User: What surface of the putative T6SS immunity periplasmic lipoprotein from Serratia does this 69-residue minibinder cover?

Target: MMKKKLILGTVFLLSGCPGHQDPIVIEHPAQVTMKDNNVCISISEKDWEYITSVQLYSESGQRFFKTFSDPVTRPHVATGACLPIFGFNFMPQNTYSTYYSLGKKDAGKERTFAISFTILRTSTGGLEITPK

Starting binder: QEDEFDELVYQFQQNGNLDNDEDFELFIRLLKKLLKKLGPKDFKRKKREIKRLKRHYRNYRRFLKKKKQ

Structure prediction before any mutation:
């Protein structure tokens, strides 16, 4: 006759994942394409249509950043449309990092969308974008 | 009629030194001083603006780090 044994389990939580310098990914992917020889940076997710800040950098030293603190005057952009670049110059043979923070109309939430890329001149004289 | 807070932010965006932590900390301290002069509505909005500026500074410093690799 076998008797059931009571299993007295002591469970030690040994899941000690040490924290790391950058444990949280707070940047969401943006997309970049060439449209009519112009750089087009866009967001495919719906409802992130109010620009709260812009940050554009080139490895050659060009920089631009701007914040839009007034909810009445913030730029509005349709989903999938090209984000404004405020006169920033995208030139061939250069690498860029771009950050847009966007908000929803009624949620009070913001997300940062980012993409880094290189622009190269093709053999035909056009422009090609390589994601980084 | 420009807001003094907004004008300081604009000037820093045009001419500020983003390579120097002490200069950035001074800039933020000045903005916080101006923030204390604002009413409750403007205070909350401008405090959120300071958070965005700090994020921008961190992103720029990170970009410089990647550039050196």

Expert: It covers a face of β-strands, where the target's aromatic Y57, F65 and Y99 lie among polar S53, Q55 and T67, with acidic E27, E59 and E110 also within reach. The binder lays helix 3 along this face, while helix 1 and the following loop meet target F65 and R63. All structures and outcomes here are computed, and none has been checked by experiment.

User: With the starting binder as the baseline, what does Y60H/K67R do?

Expert: The variant ranks worse. On helix 3, H60 keeps the tyrosine's packing against target Y57 and R63 and adds a hydrogen bond to Y57, while R67 meets target E59 as the lysine does. Elsewhere, binder L53 gains contact with target F65, but binder L18 leaves R63 and F65, and binder H56 loses its hydrogen bond to target S53. Those losses may matter, though neither mutation can be blamed alone.

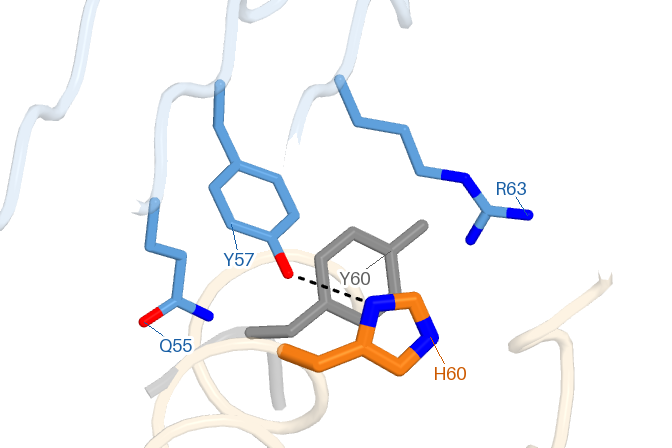
Y60H is shown beside target Q55, Y57 and R63, with the old side chain gray, the new one orange and target residues blue. Only one of the repeated predictions is pictured each time, with dashes for its possible hydrogen bonds; the description keeps to bonds found in a majority of the models.

User: How about F63M?

Expert: It scores below the baseline. The phenylalanine on helix 3 rests against target Y57, S58, E59 and S97, whereas methionine reaches only Y57. A broad ring probably fills this patch better than a slender, flexible chain.

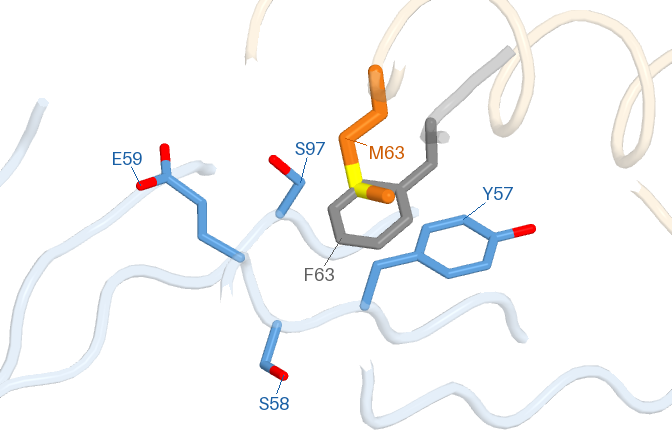
F63M is shown with target Y57, S58, E59 and S97.

User: What happens with E49K/R55H?

Expert: This pair is predicted to be strongly deleterious. In the baseline's helix 3, E49 hydrogen-bonds to target T67, and R55 to target S53 and S101. The variant cannot be placed reliably, so its contacts are unknown. Reversing one charge and shortening a hydrogen-bond donor could each contribute.

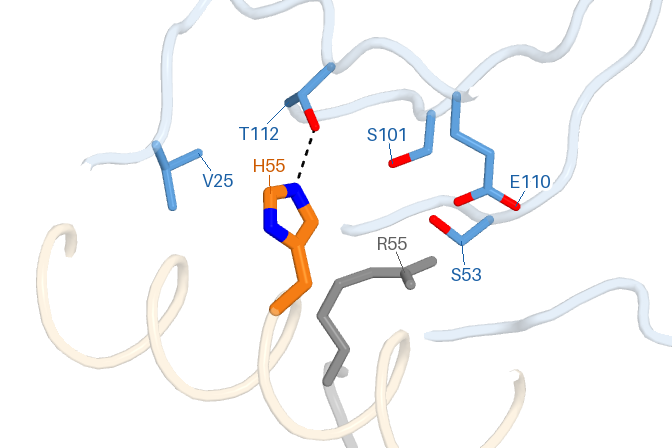
R55H is shown with target V25, S53, S101, E110 and T112.

User: And K67M?

Expert: It is predicted to be neutral, and the baseline stays. Near the end of helix 3, methionine still lies against target E59 but gives up the lysine's hydrogen bond to that residue's backbone. Binder F63 also loses touch with E59. These particular contacts seem to contribute little.

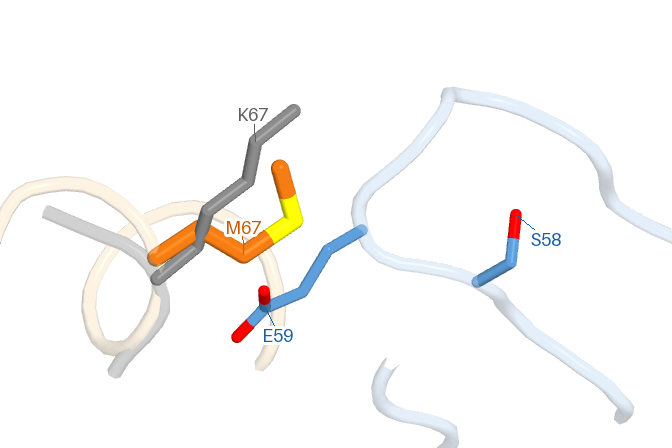
K67M is shown beside target S58 and E59.

User: What does E49A do?

Expert: It makes a poorer predicted binder. The glutamate touches target T67 and S69 and accepts a hydrogen bond from T67, which alanine's methyl group cannot do. That is a plausible cause, but the variant's position is too uncertain to confirm it.

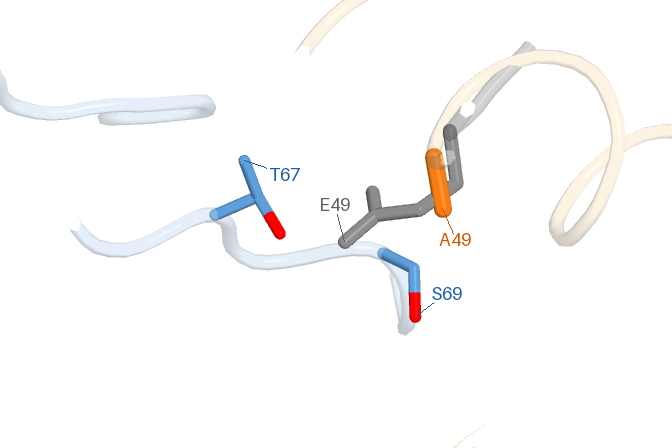
E49A is overlaid on the baseline's pose, beside target T67 and S69.

User: How does L53Y fare?

Expert: It ranks worse. This helix 3 leucine only grazes target F65 and T67. A bulkier tyrosine might crowd the interface, although there is no dependable model of the complex in which to check.

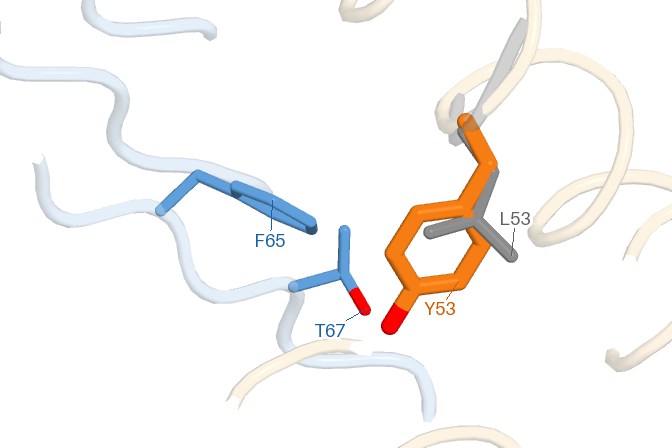
L53Y is overlaid on the baseline's pose, near target F65 and T67.

User: What about R52A?

Expert: The mutation is predicted to be deleterious. From helix 3, R52 lies against target T52 and forms a salt bridge with target E110, despite the target's positive R74 nearby. The variant has no trustworthy placement, but alanine lacks both the reach and the charge for that bridge.

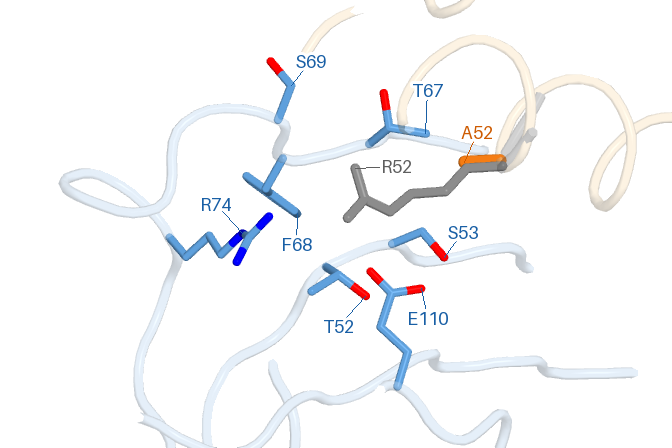
R52A is overlaid on the baseline's pose, with target residues including T52, R74 and E110.

User: And R52Q at the same position?

Expert: It also scores below the baseline. Glutamine hydrogen-bonds to target T52 and E110 and touches T67, while binder L53 and R58 gain contacts with target F65 and D22, respectively. Neutral hydrogen bonds apparently do not make up for the salt bridge.

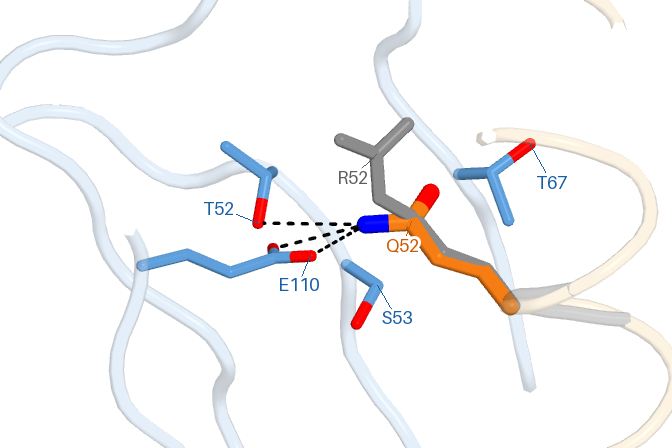
R52Q is shown with target T52, S53, T67 and E110, with the old binder overlaid on the new pose.

User: What does L30R do?

Expert: It ranks better and becomes the baseline. Position 30 is on helix 2, where neither leucine nor arginine makes a lasting contact with the target. The contacts do not explain the gain, which might come from an effect on the binder's fold or overall charge.

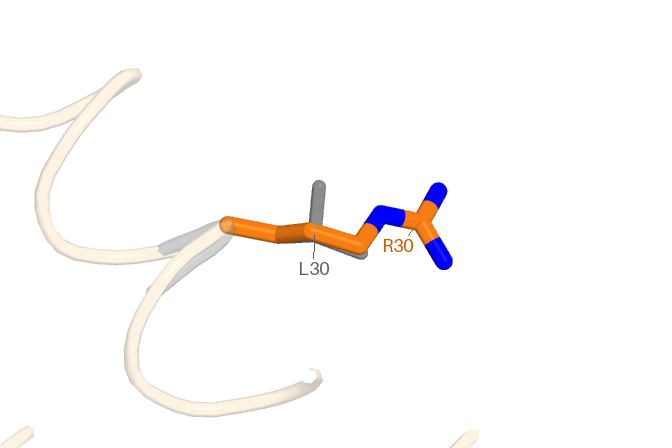
L30R is shown with the old binder overlaid on the new pose and no target residue close enough to draw.

User: With L30R carried forward, how does Q13H do?

Expert: The variant is a poorer predicted binder. In this baseline, Q13 on helix 1 touches target F65 and hydrogen-bonds to target T67. Histidine lies against target F65, K66 and T67 but loses the bond, suggesting that a well-placed polar group matters more here than wider contact.

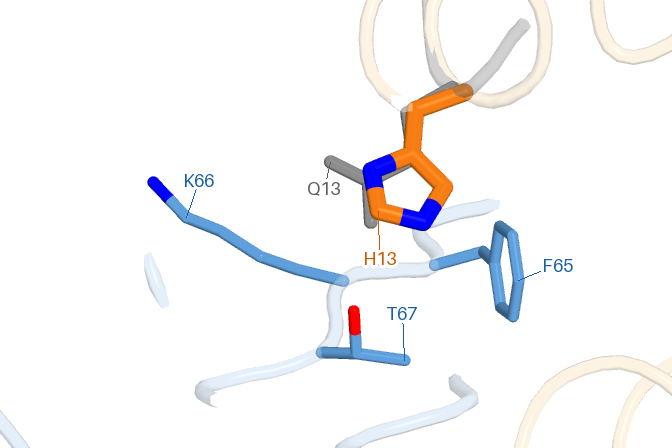
Q13H is shown beside target F65, K66 and T67.

User: What is the effect of R52E?

Expert: It scores far below the baseline. A negative charge replaces the arginine that pairs with target E110, and no reliable bound arrangement emerges. Repulsion from E110 probably outweighs any attraction to target R74. Alanine, glutamine and glutamate together point to a preference for positive charge here.

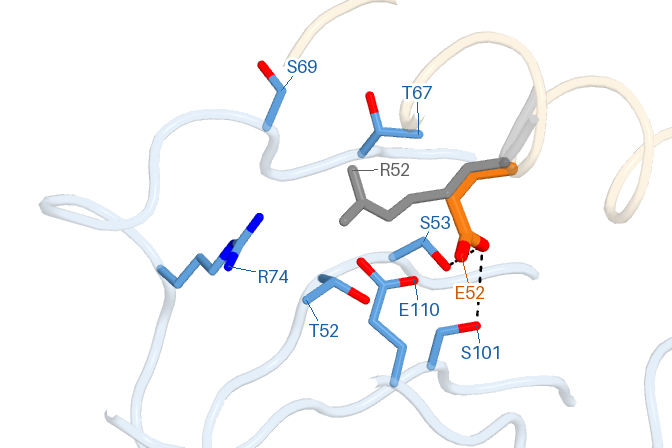
R52E is shown with target residues including T52, R74 and E110.

User: How about E49G/R58L?

Expert: The pair ranks far worse. It removes the helix 3 side chains that hydrogen-bond to target T67 and form a salt bridge with target D22, respectively, and glycine may also loosen the helix. The new contacts cannot be established, nor can the loss be divided between the mutations.

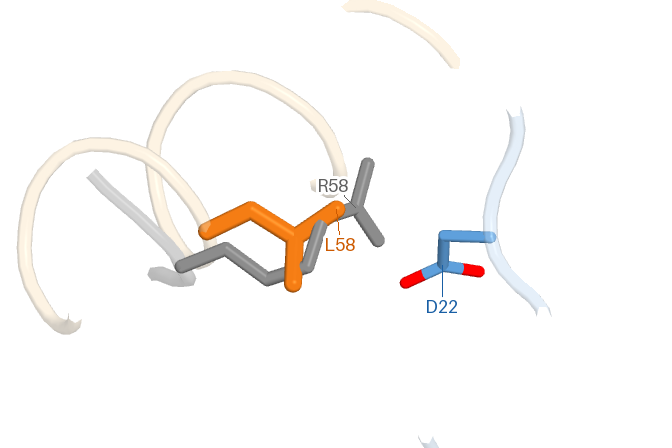
R58L is shown beside target D22.

User: What does L53N do?

Expert: It is predicted to be deleterious. Asparagine settles against target F65, which leucine only brushes, and binder R52, R55 and H56 gain contacts with target T67, T112 and Y57, respectively. However, binder F12 and L18 both leave F65, and H56 loses its bond to target S53. A polar amide may disturb the hydrophobic packing around F65. Since tyrosine also ranks worse, leucine may suit this spot in both size and greasiness.

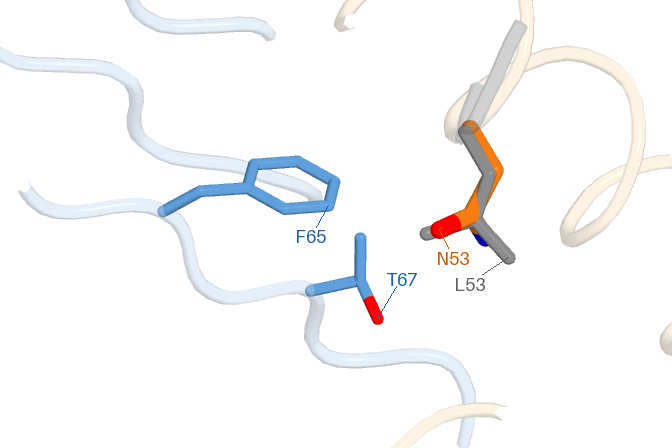
L53N is shown with target F65 and T67.

User: And L18Q?

Expert: This is a much poorer predicted binder. From the loop after helix 1, leucine covers target R63 and F65, whereas glutamine scarcely reaches R63. Binder R55 also loses its hydrogen bond to target S53. New contacts from binder K46, L53 and H56 to target S69, F65 and Q55 do not compensate, which suggests that the loop needs a hydrophobic anchor.

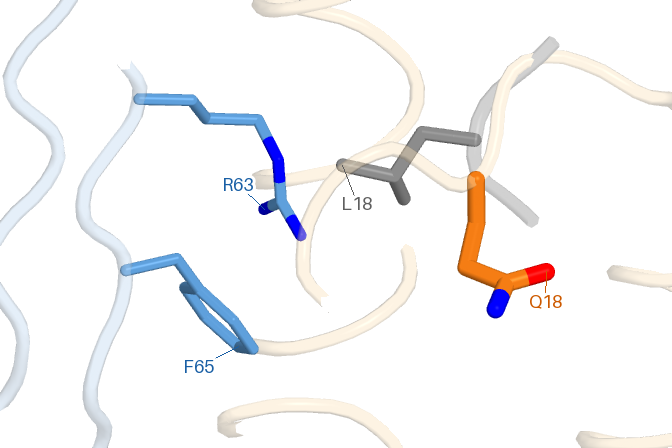
L18Q is shown beside target R63 and F65.

User: What happens with R55L/K67M?

Expert: The variant scores far below the baseline. In the current baseline, R55 hydrogen-bonds to target S53 and S101, pairs with E110 and touches V25; leucine keeps only V25. M67 again loses the bond to the backbone of target E59, and binder L53 gains contact with target F65 as L18 loses it. Because K67M alone is neutral in the starting binder, R55L is the likelier cause.

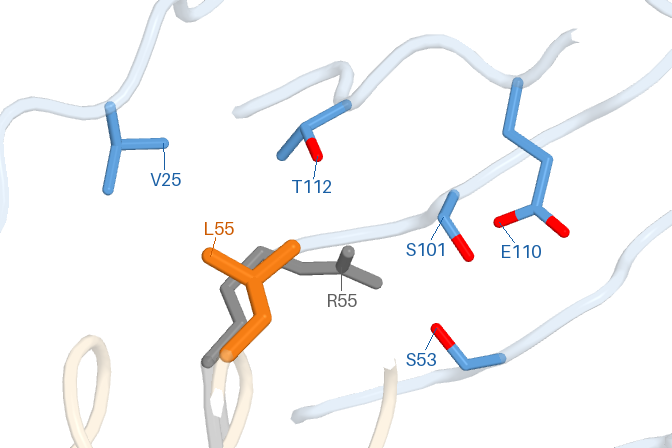
R55L is shown with target V25, S53, S101, E110 and T112.

User: How does D6Y fare?

Expert: It is predicted to be beneficial and joins L30R in the baseline. The aspartate on helix 1 has no persistent target contact, and tyrosine only skims target S69. Meanwhile, binder R45 gains packing against target P71 and binder R52 against target T67, while binder E49 leaves S69. The benefit may therefore be indirect, through a small change in how helix 3 sits.

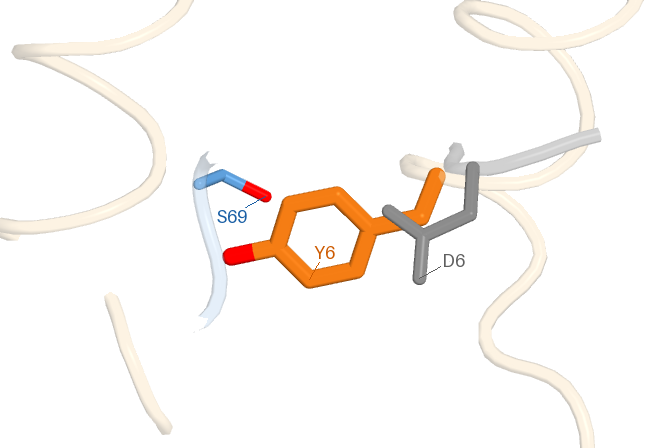
D6Y is shown near target S69.

User: What does L53N do with D6Y in place?

Expert: It again ranks worse. Leucine here just brushes target T67, while asparagine lies against target F65, and binder L18 once more loses F65. Seeing that exchange in both backgrounds supports the idea that asparagine disturbs a more useful hydrophobic contact.

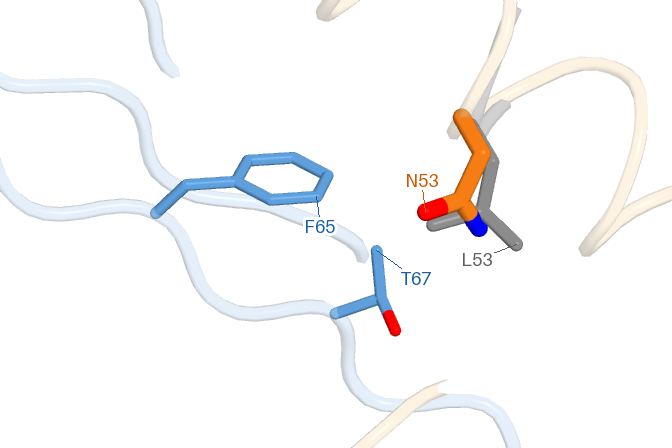
L53N is shown beside target F65 and T67.

User: What about Y10E/H56I?

Expert: The pair scores above the baseline, and both mutations are kept. On helix 1, Y10 has no stable target partner, whereas E10 forms a salt bridge with target K66. On helix 3, I56 gives up histidine's contacts with target S53 but keeps the packing against target Q55 and F65 and the backbone hydrogen bond with Q55. Binder Q13 gains a bond to the backbone of target T67, while binder L18 and R55 lose touch with target R63 and V25, respectively. The new charge pair or a more hydrophobic neighbor for F65 could explain the gain, but neither is isolated.

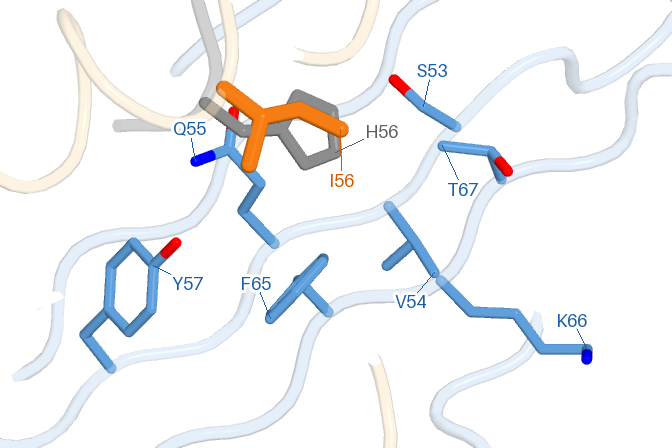
H56I is shown with target residues including S53, Q55 and F65.

User: Which design is best overall?

Expert: The one carrying D6Y/Y10E/L30R/H56I, which ranks far better than the start and has a confidently predicted interface.

Final binder: QEDEFYELVEQFQQNGNLDNDEDFELFIRRLKKLLKKLGPKDFKRKKREIKRLKRIYRNYRRFLKKKKQ

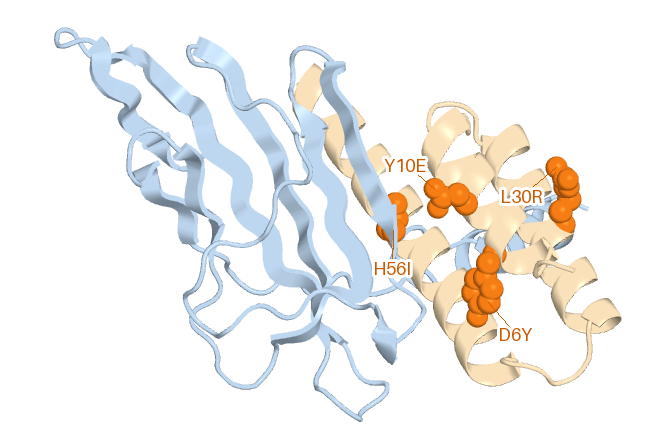
The whole final complex is shown with the target pale blue, the binder pale orange and side chains that differ from the start as orange spheres.

User: What does this target want from a binder?

Expert: The predictions favor a helix that brings long polar side chains to the polar part of the strands. Binder R52 and R55 both pair with target E110, R55 also hydrogen-bonds to target S53, S101 and T112, and binder E49 bonds to target T67. Farther along, they favor an aromatic ring at binder position 63, against target Y57 and S97. Binder Y60 shares Y57 and binder R62 pairs with target E27, though neither is tested alone.

Around target F65, they favor hydrophobic cover from binder F12, L18 and I56, with the clearest evidence for L18. Beside it, binder Q13 hydrogen-bonds to target T67 and binder E10 pairs with target K66, although E10 and I56 are supported only together. Binder Y6 and R30 are favored with little or no direct contact, and position 67 tolerates methionine.

They disfavor removing or reversing the charge at binder position 52, trimming E49, making L18 polar, and the swaps Q13H, F63M, L53Y and L53N. Replacing R55 is probably costly too. Extra contacts tend not to help predicted binding when they come at the expense of the salt bridges to target E110 or the packing around target F65.